The starting design is a 65-residue minibinder modelled against the β-sheet of a bacterial acylphosphatase. All structures and effects on binding described here come from computational prediction, not from experiment.

Target sequence: MCRLIAIVRGRVQGVGYRMFVLEHAQRLGLTGYVRNLPDGEVEVVAEGREEALQSLLTYLHRGPLGAIVREVETYWSEPTGAFDRFFIAR

Starting design: QPPLFSEAELAPIDEEIRSALQKNRPINTPGFGKFSDAQRKQVIALMRRGKKEAEAAKAASGEPQ

Computed backbone of the complex, before any changes:
């Protein structure tokens, strides 16, 4: 079990990015959240198997049609087990 | 208003982040998902700074990663 903290920069709000992340994270069996940040970035916190997190990271770099992902800032951290599902946070 | 961490509360978090990034190991931030927005921004700023410092230290030494 690992934890990924990712900060996504680019044209990533208002383009369906959070729904894109939610769908892939749920399919990959990950827990955690995705949320919009006030400065136009997107924050993703995900816990699960390392291979699933690497797959999610690939999706984060791509994004949905209409998104322009300029950077995915990545931090690996110790998992907490604090999440029972993956959700869009406020 | 969401609370901020004090300097005393940030110091051990900063030390852990800097140590983990220098050693290329997972950062131990057990409460991150439960921090307020203001606290998360403080911690993200420390992570950005620590990553920049770790990269600069490796570049200055000439050592491969």
């Amino acid at each position: 079990m690992c934890r990924l903290i990712a900060i996504v920069r680019g044209r990533v709000q208002g383009v369906g990015y959070r729904m894109f992340v939610l769908e892939h994270a749920q399919r990959l069996g990950l827990t955690g959240y995705v949320r919009n940040l006030p400065d136009g970035e997107v924050e993703v916190v995900a816990e699960g198997r390392e291979e699933a997190l690497q797959s999610l990271l690939t999706y984060l770099h791509r994004g949905p049609l209409g998104a322009i992902v300029r950077e995915v800032e990545t931090y690996w951290s110790e998992p907490t087990g604090a999440f029972d599902r993956f959700f869009i946070a406020r | 208003q969401p609370p901020l961490f004090s300097e005393a509360e940030l110091a051990p978090i900063d030390e852990e982040i800097r140590s983990a990034l220098q050693k290329n190991r997972p950062i131990n931030t057990p409460g991150f998902g439960k921090f307020s927005d203001a606290q998360r921004k403080q911690v993200i700023a420390l992570m950005r700074r620590g990553k920049k410092e770790a990269e600069a230290a490796k570049a200055a030494s000439g050592e491969p990663q």

The binder meets the target through a loop and its second helix. In the loop, P26, I27 and N28 run alongside target residues Y75 to E78, while F32 rests on target I5 and V45. Helix 2 lays I44 and M47 against target I7 and Y75, with the binder's charged D37, R40, R48 and K51 making polar contacts around them. Each mutant is built on, and compared with, the best design so far, called the parent.

## Mutant 1: M47→I

Introducing M47→I into helix 2 should make binding much weaker. The parent's methionine lies against target Y75, whereas the mutant cannot be placed reliably on the target. A shorter, β-branched side chain may fit poorly against that ring or within the helix.

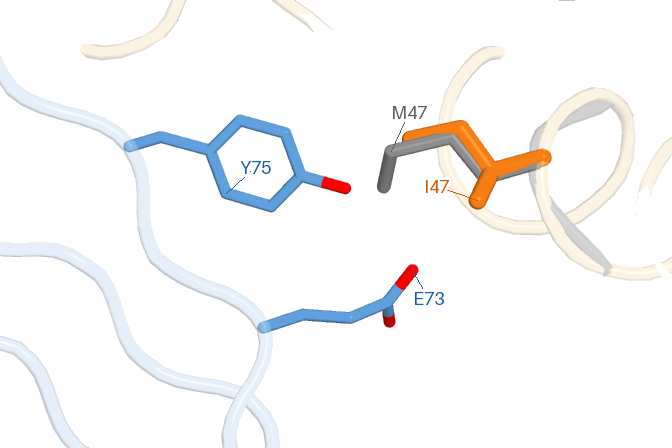
M47→I with the parent overlaid on the mutant's pose, showing the old side chain in gray, the new one in orange, and target E73 and Y75 in blue. Each close-up shows one of several predicted models, with close polar atoms joined by dashes; some don't hold up in repeat predictions, and the text doesn't count them.

## Mutant 2: F32→Y

For F32→Y in the loop, predicted binding is higher. Tyrosine keeps the ring's contacts with target I5 and V45 and also touches and hydrogen-bonds to target E43. Its hydroxyl seems well suited to a hydrophobic patch bordered by a carboxylate. This mutant becomes the parent.

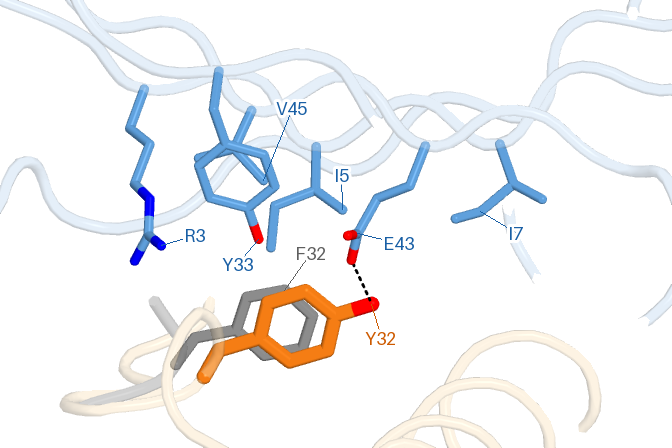
F32→Y among target residues including I5, E43 and V45.

## Mutant 3: R40→F and M47→Q

Our model suggests that R40→F with M47→Q, both in helix 2, severely hinders recognition of the target. In the parent, R40 forms a salt bridge with target E43 and M47 covers target Y75; the mutant has no dependable pose. Either the lost charge or the more polar residue at position 47 could be responsible.

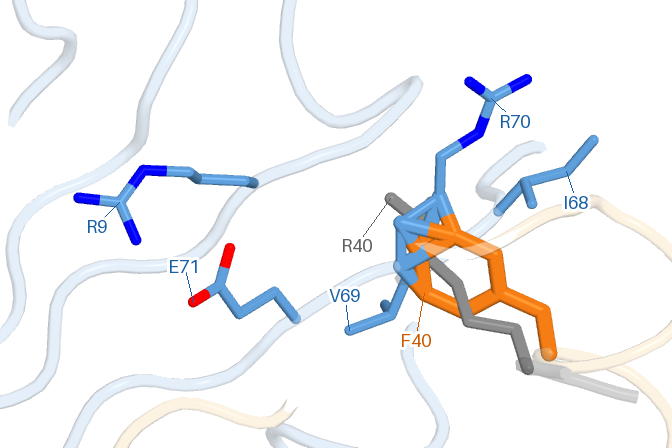
R40→F with the parent overlaid on the mutant's pose, near target R9 and I68 to E71.

## Mutant 4: P26→N and I27→N

Adding P26→N and I27→N to the loop should weaken binding greatly. The original residues sit against target Y75, S77 and E78, with the backbone of I27 hydrogen-bonded to target W76 and E78. No convincing complex is predicted for the mutant, perhaps because the asparagines no longer hold the loop along this strand.

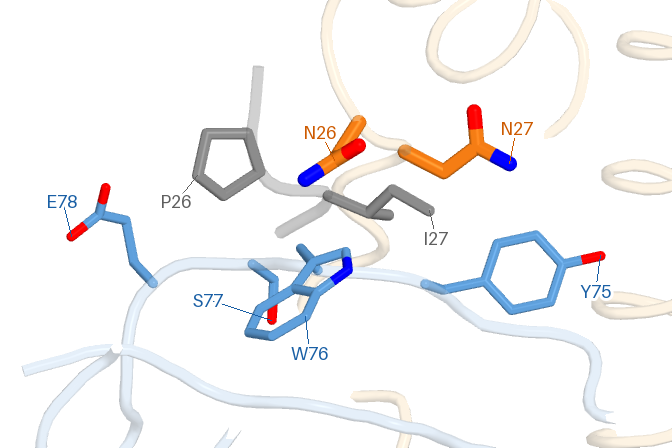
P26→N and I27→N beside target Y75 to E78.

## Mutant 5: P26→N

For P26→N alone, computed binding is lower. Asparagine retains the contacts with target S77 and E78, reaches W76 and adds a hydrogen bond to E78, so lost contacts do not explain the decline. Proline's rigidity may matter more than these additions. The larger loss in mutant 4 suggests that I27→N carries its own cost.

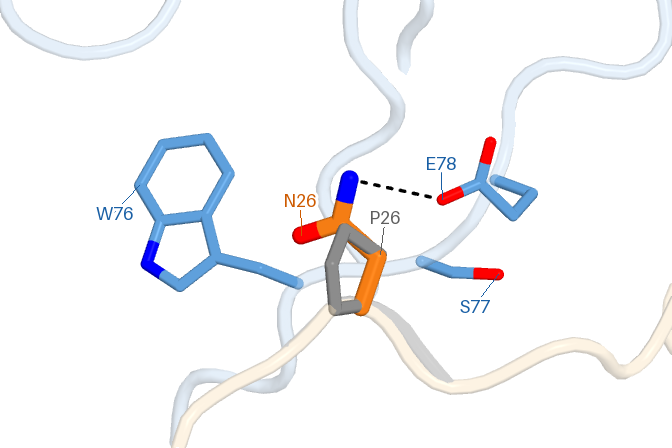
P26→N beside target W76, S77 and E78.

## Mutant 6: G33→E

Our model suggests that G33→E in the loop enhances recognition. Glycine only grazes target R3 and Y33, whereas glutamate forms a salt bridge with R3 and lies against target Y33 and F83. Binder R40 also gains a hydrogen bond to target Y33. The benefit plausibly comes from engaging a positive charge that the parent leaves largely unused, and the substitution is carried forward.

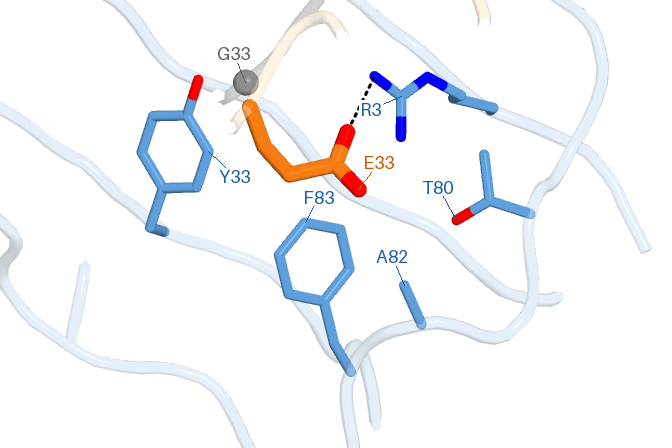
G33→E with target R3, Y33, T80, A82 and F83.

## Mutant 7: Q22→P and N28→D

Introducing Q22→P in helix 1 and N28→D in the loop should make binding weaker. Position 22 has no lasting target contact in either design, and position 28 touches target E78 in both. Proline may disturb the helix, or aspartate may be repelled by E78; this pair cannot distinguish the two.

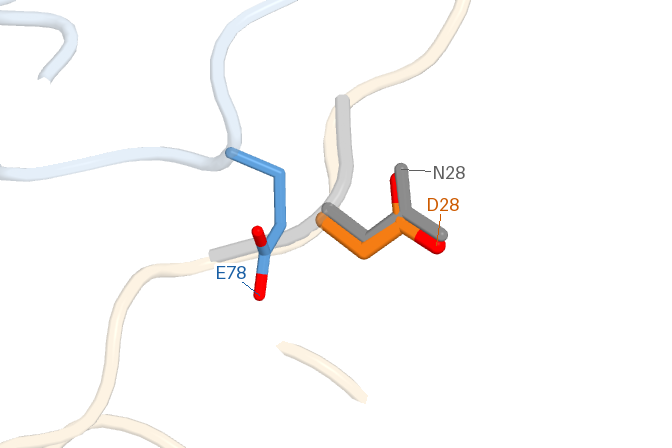
N28→D next to target E78.

## Mutant 8: R40→E

For R40→E in helix 2, predicted binding is far lower. The parent's arginine pairs with target E43, hydrogen-bonds to target Y33 and lies against target R35 despite their shared charge. The mutant's position on the target is uncertain, probably because reversing the charge turns attraction to E43 into repulsion.

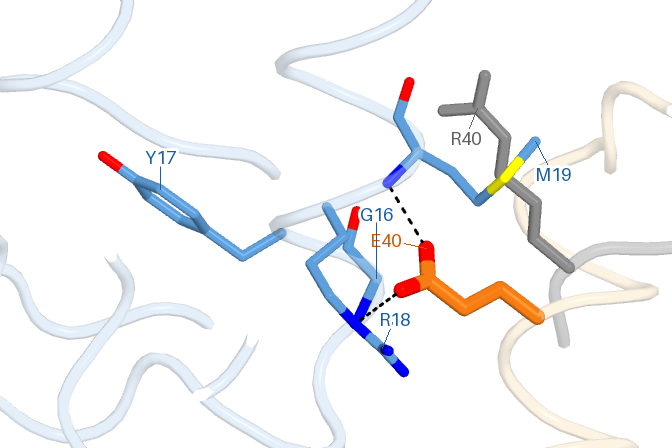
R40→E with the parent overlaid on the mutant's pose, near target G16 to M19.

## Mutant 9: P26→Q

Our model suggests that P26→Q in the loop strongly hinders recognition. Glutamine touches target W76 as well as proline's partners S77 and E78, while binder R40 loses its packing against target R35. These modest changes hardly account for so large a drop. As with asparagine, the likelier cause is a loop no longer constrained by proline.

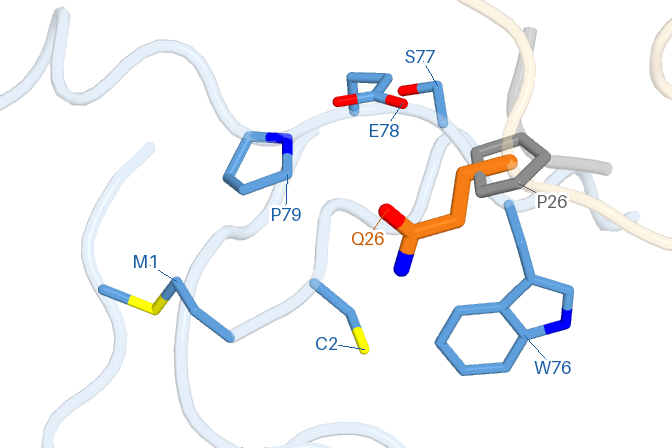
P26→Q with target M1, C2 and W76 to P79.

## Mutant 10: D37→G and K58→R

Adding D37→G and K58→R to helix 2 should make binding tighter. Glycine gives up aspartate's salt bridge with target R35 and its contact with target P38, while neither residue at position 58 engages the target consistently. The contacts do not explain the gain, and neither substitution can be credited alone. Both enter the parent.

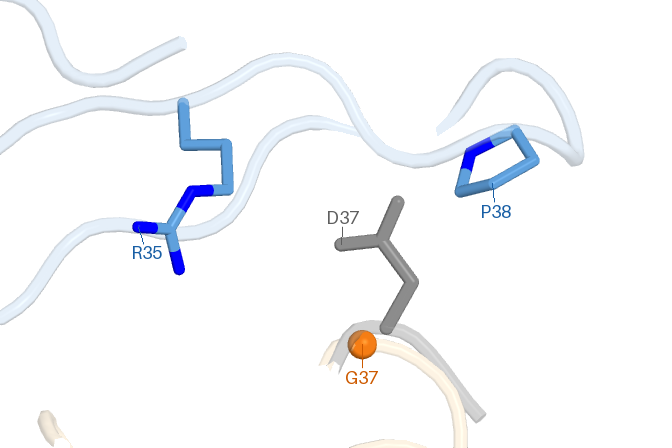
D37→G near target R35 and P38.

## Mutant 11: I27→L and Y32→W

For the loop pair I27→L and Y32→W, modelled binding is lower. Leucine preserves the backbone hydrogen bonds and the contact with target Y75, and adds target S77. Tryptophan stays on target I5 and hydrogen-bonds to target Y33 and E43, but no longer packs against V45 or E43. Binder N28 also loses target E78. Poorer packing may outweigh the new contacts.

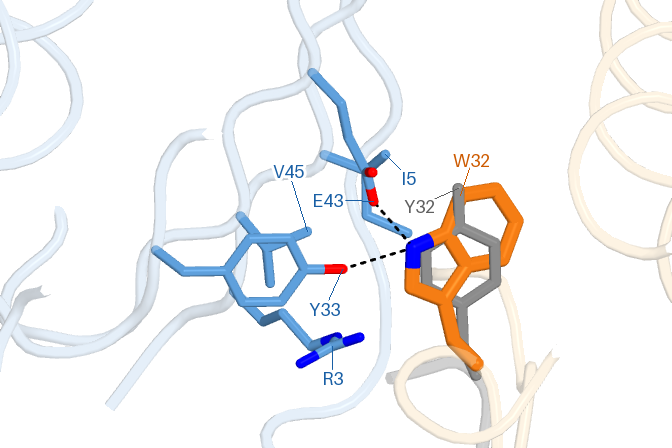
Y32→W in the double mutant, with target R3, I5, Y33, E43 and V45.

## Mutant 12: R40→E and M47→L

Our model suggests that R40→E with M47→L, both in helix 2, greatly impairs recognition. Leucine still meets target Y75. Glutamate forms a salt bridge with target R35 but sits close to the negative E43, arginine's former partner. Read alongside mutant 8, this suggests that pairing with R35 cannot replace pairing with E43, although leucine's share of the loss is unknown.

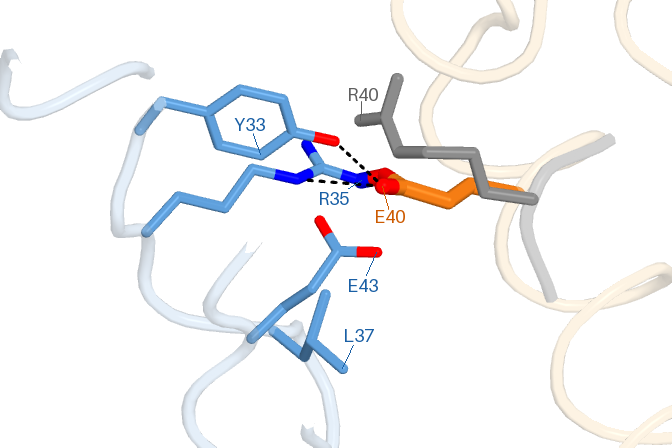
R40→E with target Y33, R35, L37 and E43.

## Mutant 13: Y32→W

Introducing Y32→W alone into the loop should weaken binding. Tryptophan keeps the contact with target I5 and a hydrogen bond to E43, but again loses the packing against V45 and E43. Binder N28 and K51 no longer rest on target E78 and Y75, although binder K41 gains a salt bridge with target D39. The larger ring appears to unsettle the surrounding fit.

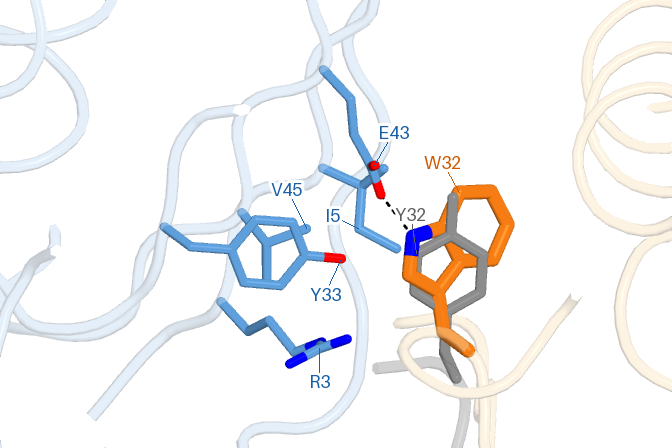
Y32→W alone, with target R3, I5, Y33, E43 and V45.

## Mutant 14: P12→V and T29→L

For P12→V in helix 1 with T29→L in the loop, predicted binding is higher. Position 12 has no persistent target contact before or after. Threonine brushes target R3, I5 and S77, leucine brushes only I5, and binder E33 gains contact with target A82. Removing a proline may steady the helix, or leucine may settle the loop, but their effects are not separated. Both are kept.

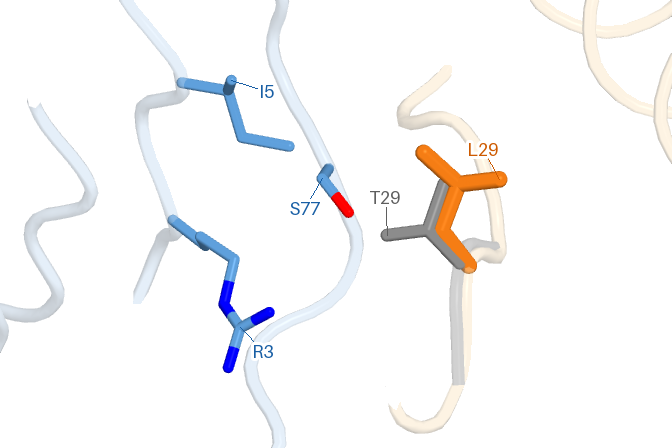
T29→L near target R3, I5 and S77.

## Mutant 15: A45→K

Our model suggests that A45→K in helix 2 leaves recognition essentially unchanged. Neither alanine nor lysine makes a stable contact with the target, which probably explains why the added length and charge are tolerated. The parent is retained.

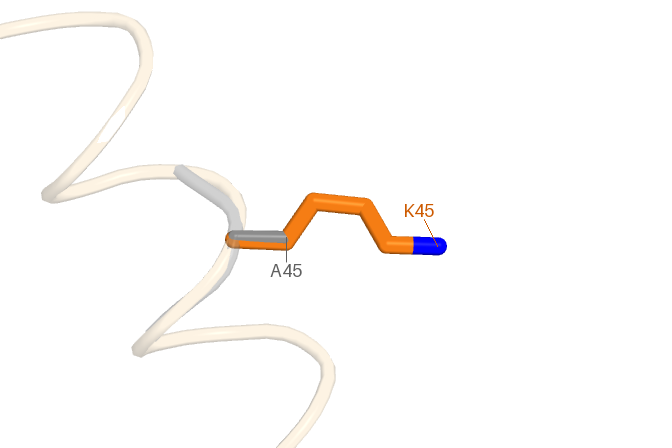
A45→K, with no target residue close enough to be drawn.

## Mutant 16: I27→K and K51→L

Adding I27→K to the loop and K51→L to helix 2 should make binding much weaker. Both original residues lie against target Y75, and K51 also hydrogen-bonds to the backbone of target T74. The mutant yields no trustworthy pose. Placing a charge at a nonpolar contact, losing the lysine's hydrogen bond, or both may be to blame.

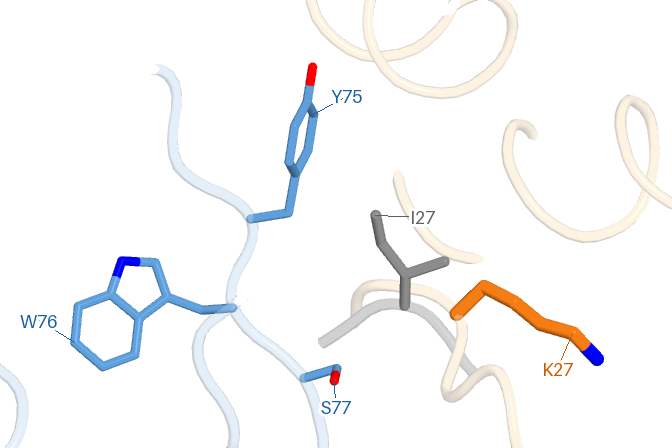
I27→K beside target Y75, W76 and S77.

## The best design and what the target favors

Mutant 14 is the best of the series and is predicted to bind far better than the starting design. It carries P12→V, T29→L, F32→Y, G33→E, D37→G and K58→R.

Final design: QPPLFSEAELAVIDEEIRSALQKNRPINLPGYEKFSGAQRKQVIALMRRGKKEAEAARAASGEPQ

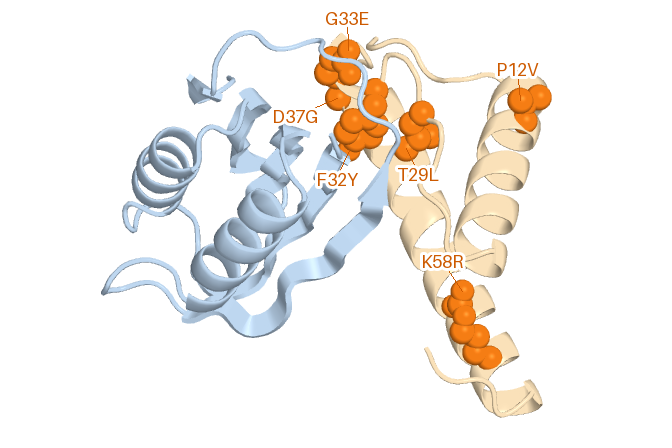
The final complex, with the target in pale blue, the binder in pale orange and the side chains that differ from the start as orange spheres.

In the binder's loop, the predictions favor proline at position 26 and a nonpolar residue such as isoleucine at 27, whose backbone pairs with target W76 and E78, with N28 alongside. Position 32 does best with tyrosine, which covers target I5 and V45 while hydrogen-bonding to E43. Position 33 benefits from a glutamate facing target R3.

In helix 2, the favored design keeps nonpolar I44 and M47 against target I7 and Y75. It places R40 opposite target E43, R48 opposite target E41 and E73, and K51 at the backbone of target T74. The roles of I44 and R48 rest on modelled contacts alone, and K51 is varied only as part of a pair.

The predictions argue against asparagine or glutamine at 26, tryptophan at 32, a negative charge at 40, isoleucine at 47 and, less directly, polar or charged residues at 27. The salt bridge from binder D37 to target R35 appears dispensable. Overall, new polar contacts seem to help when they leave the loop's shape and the existing packing intact.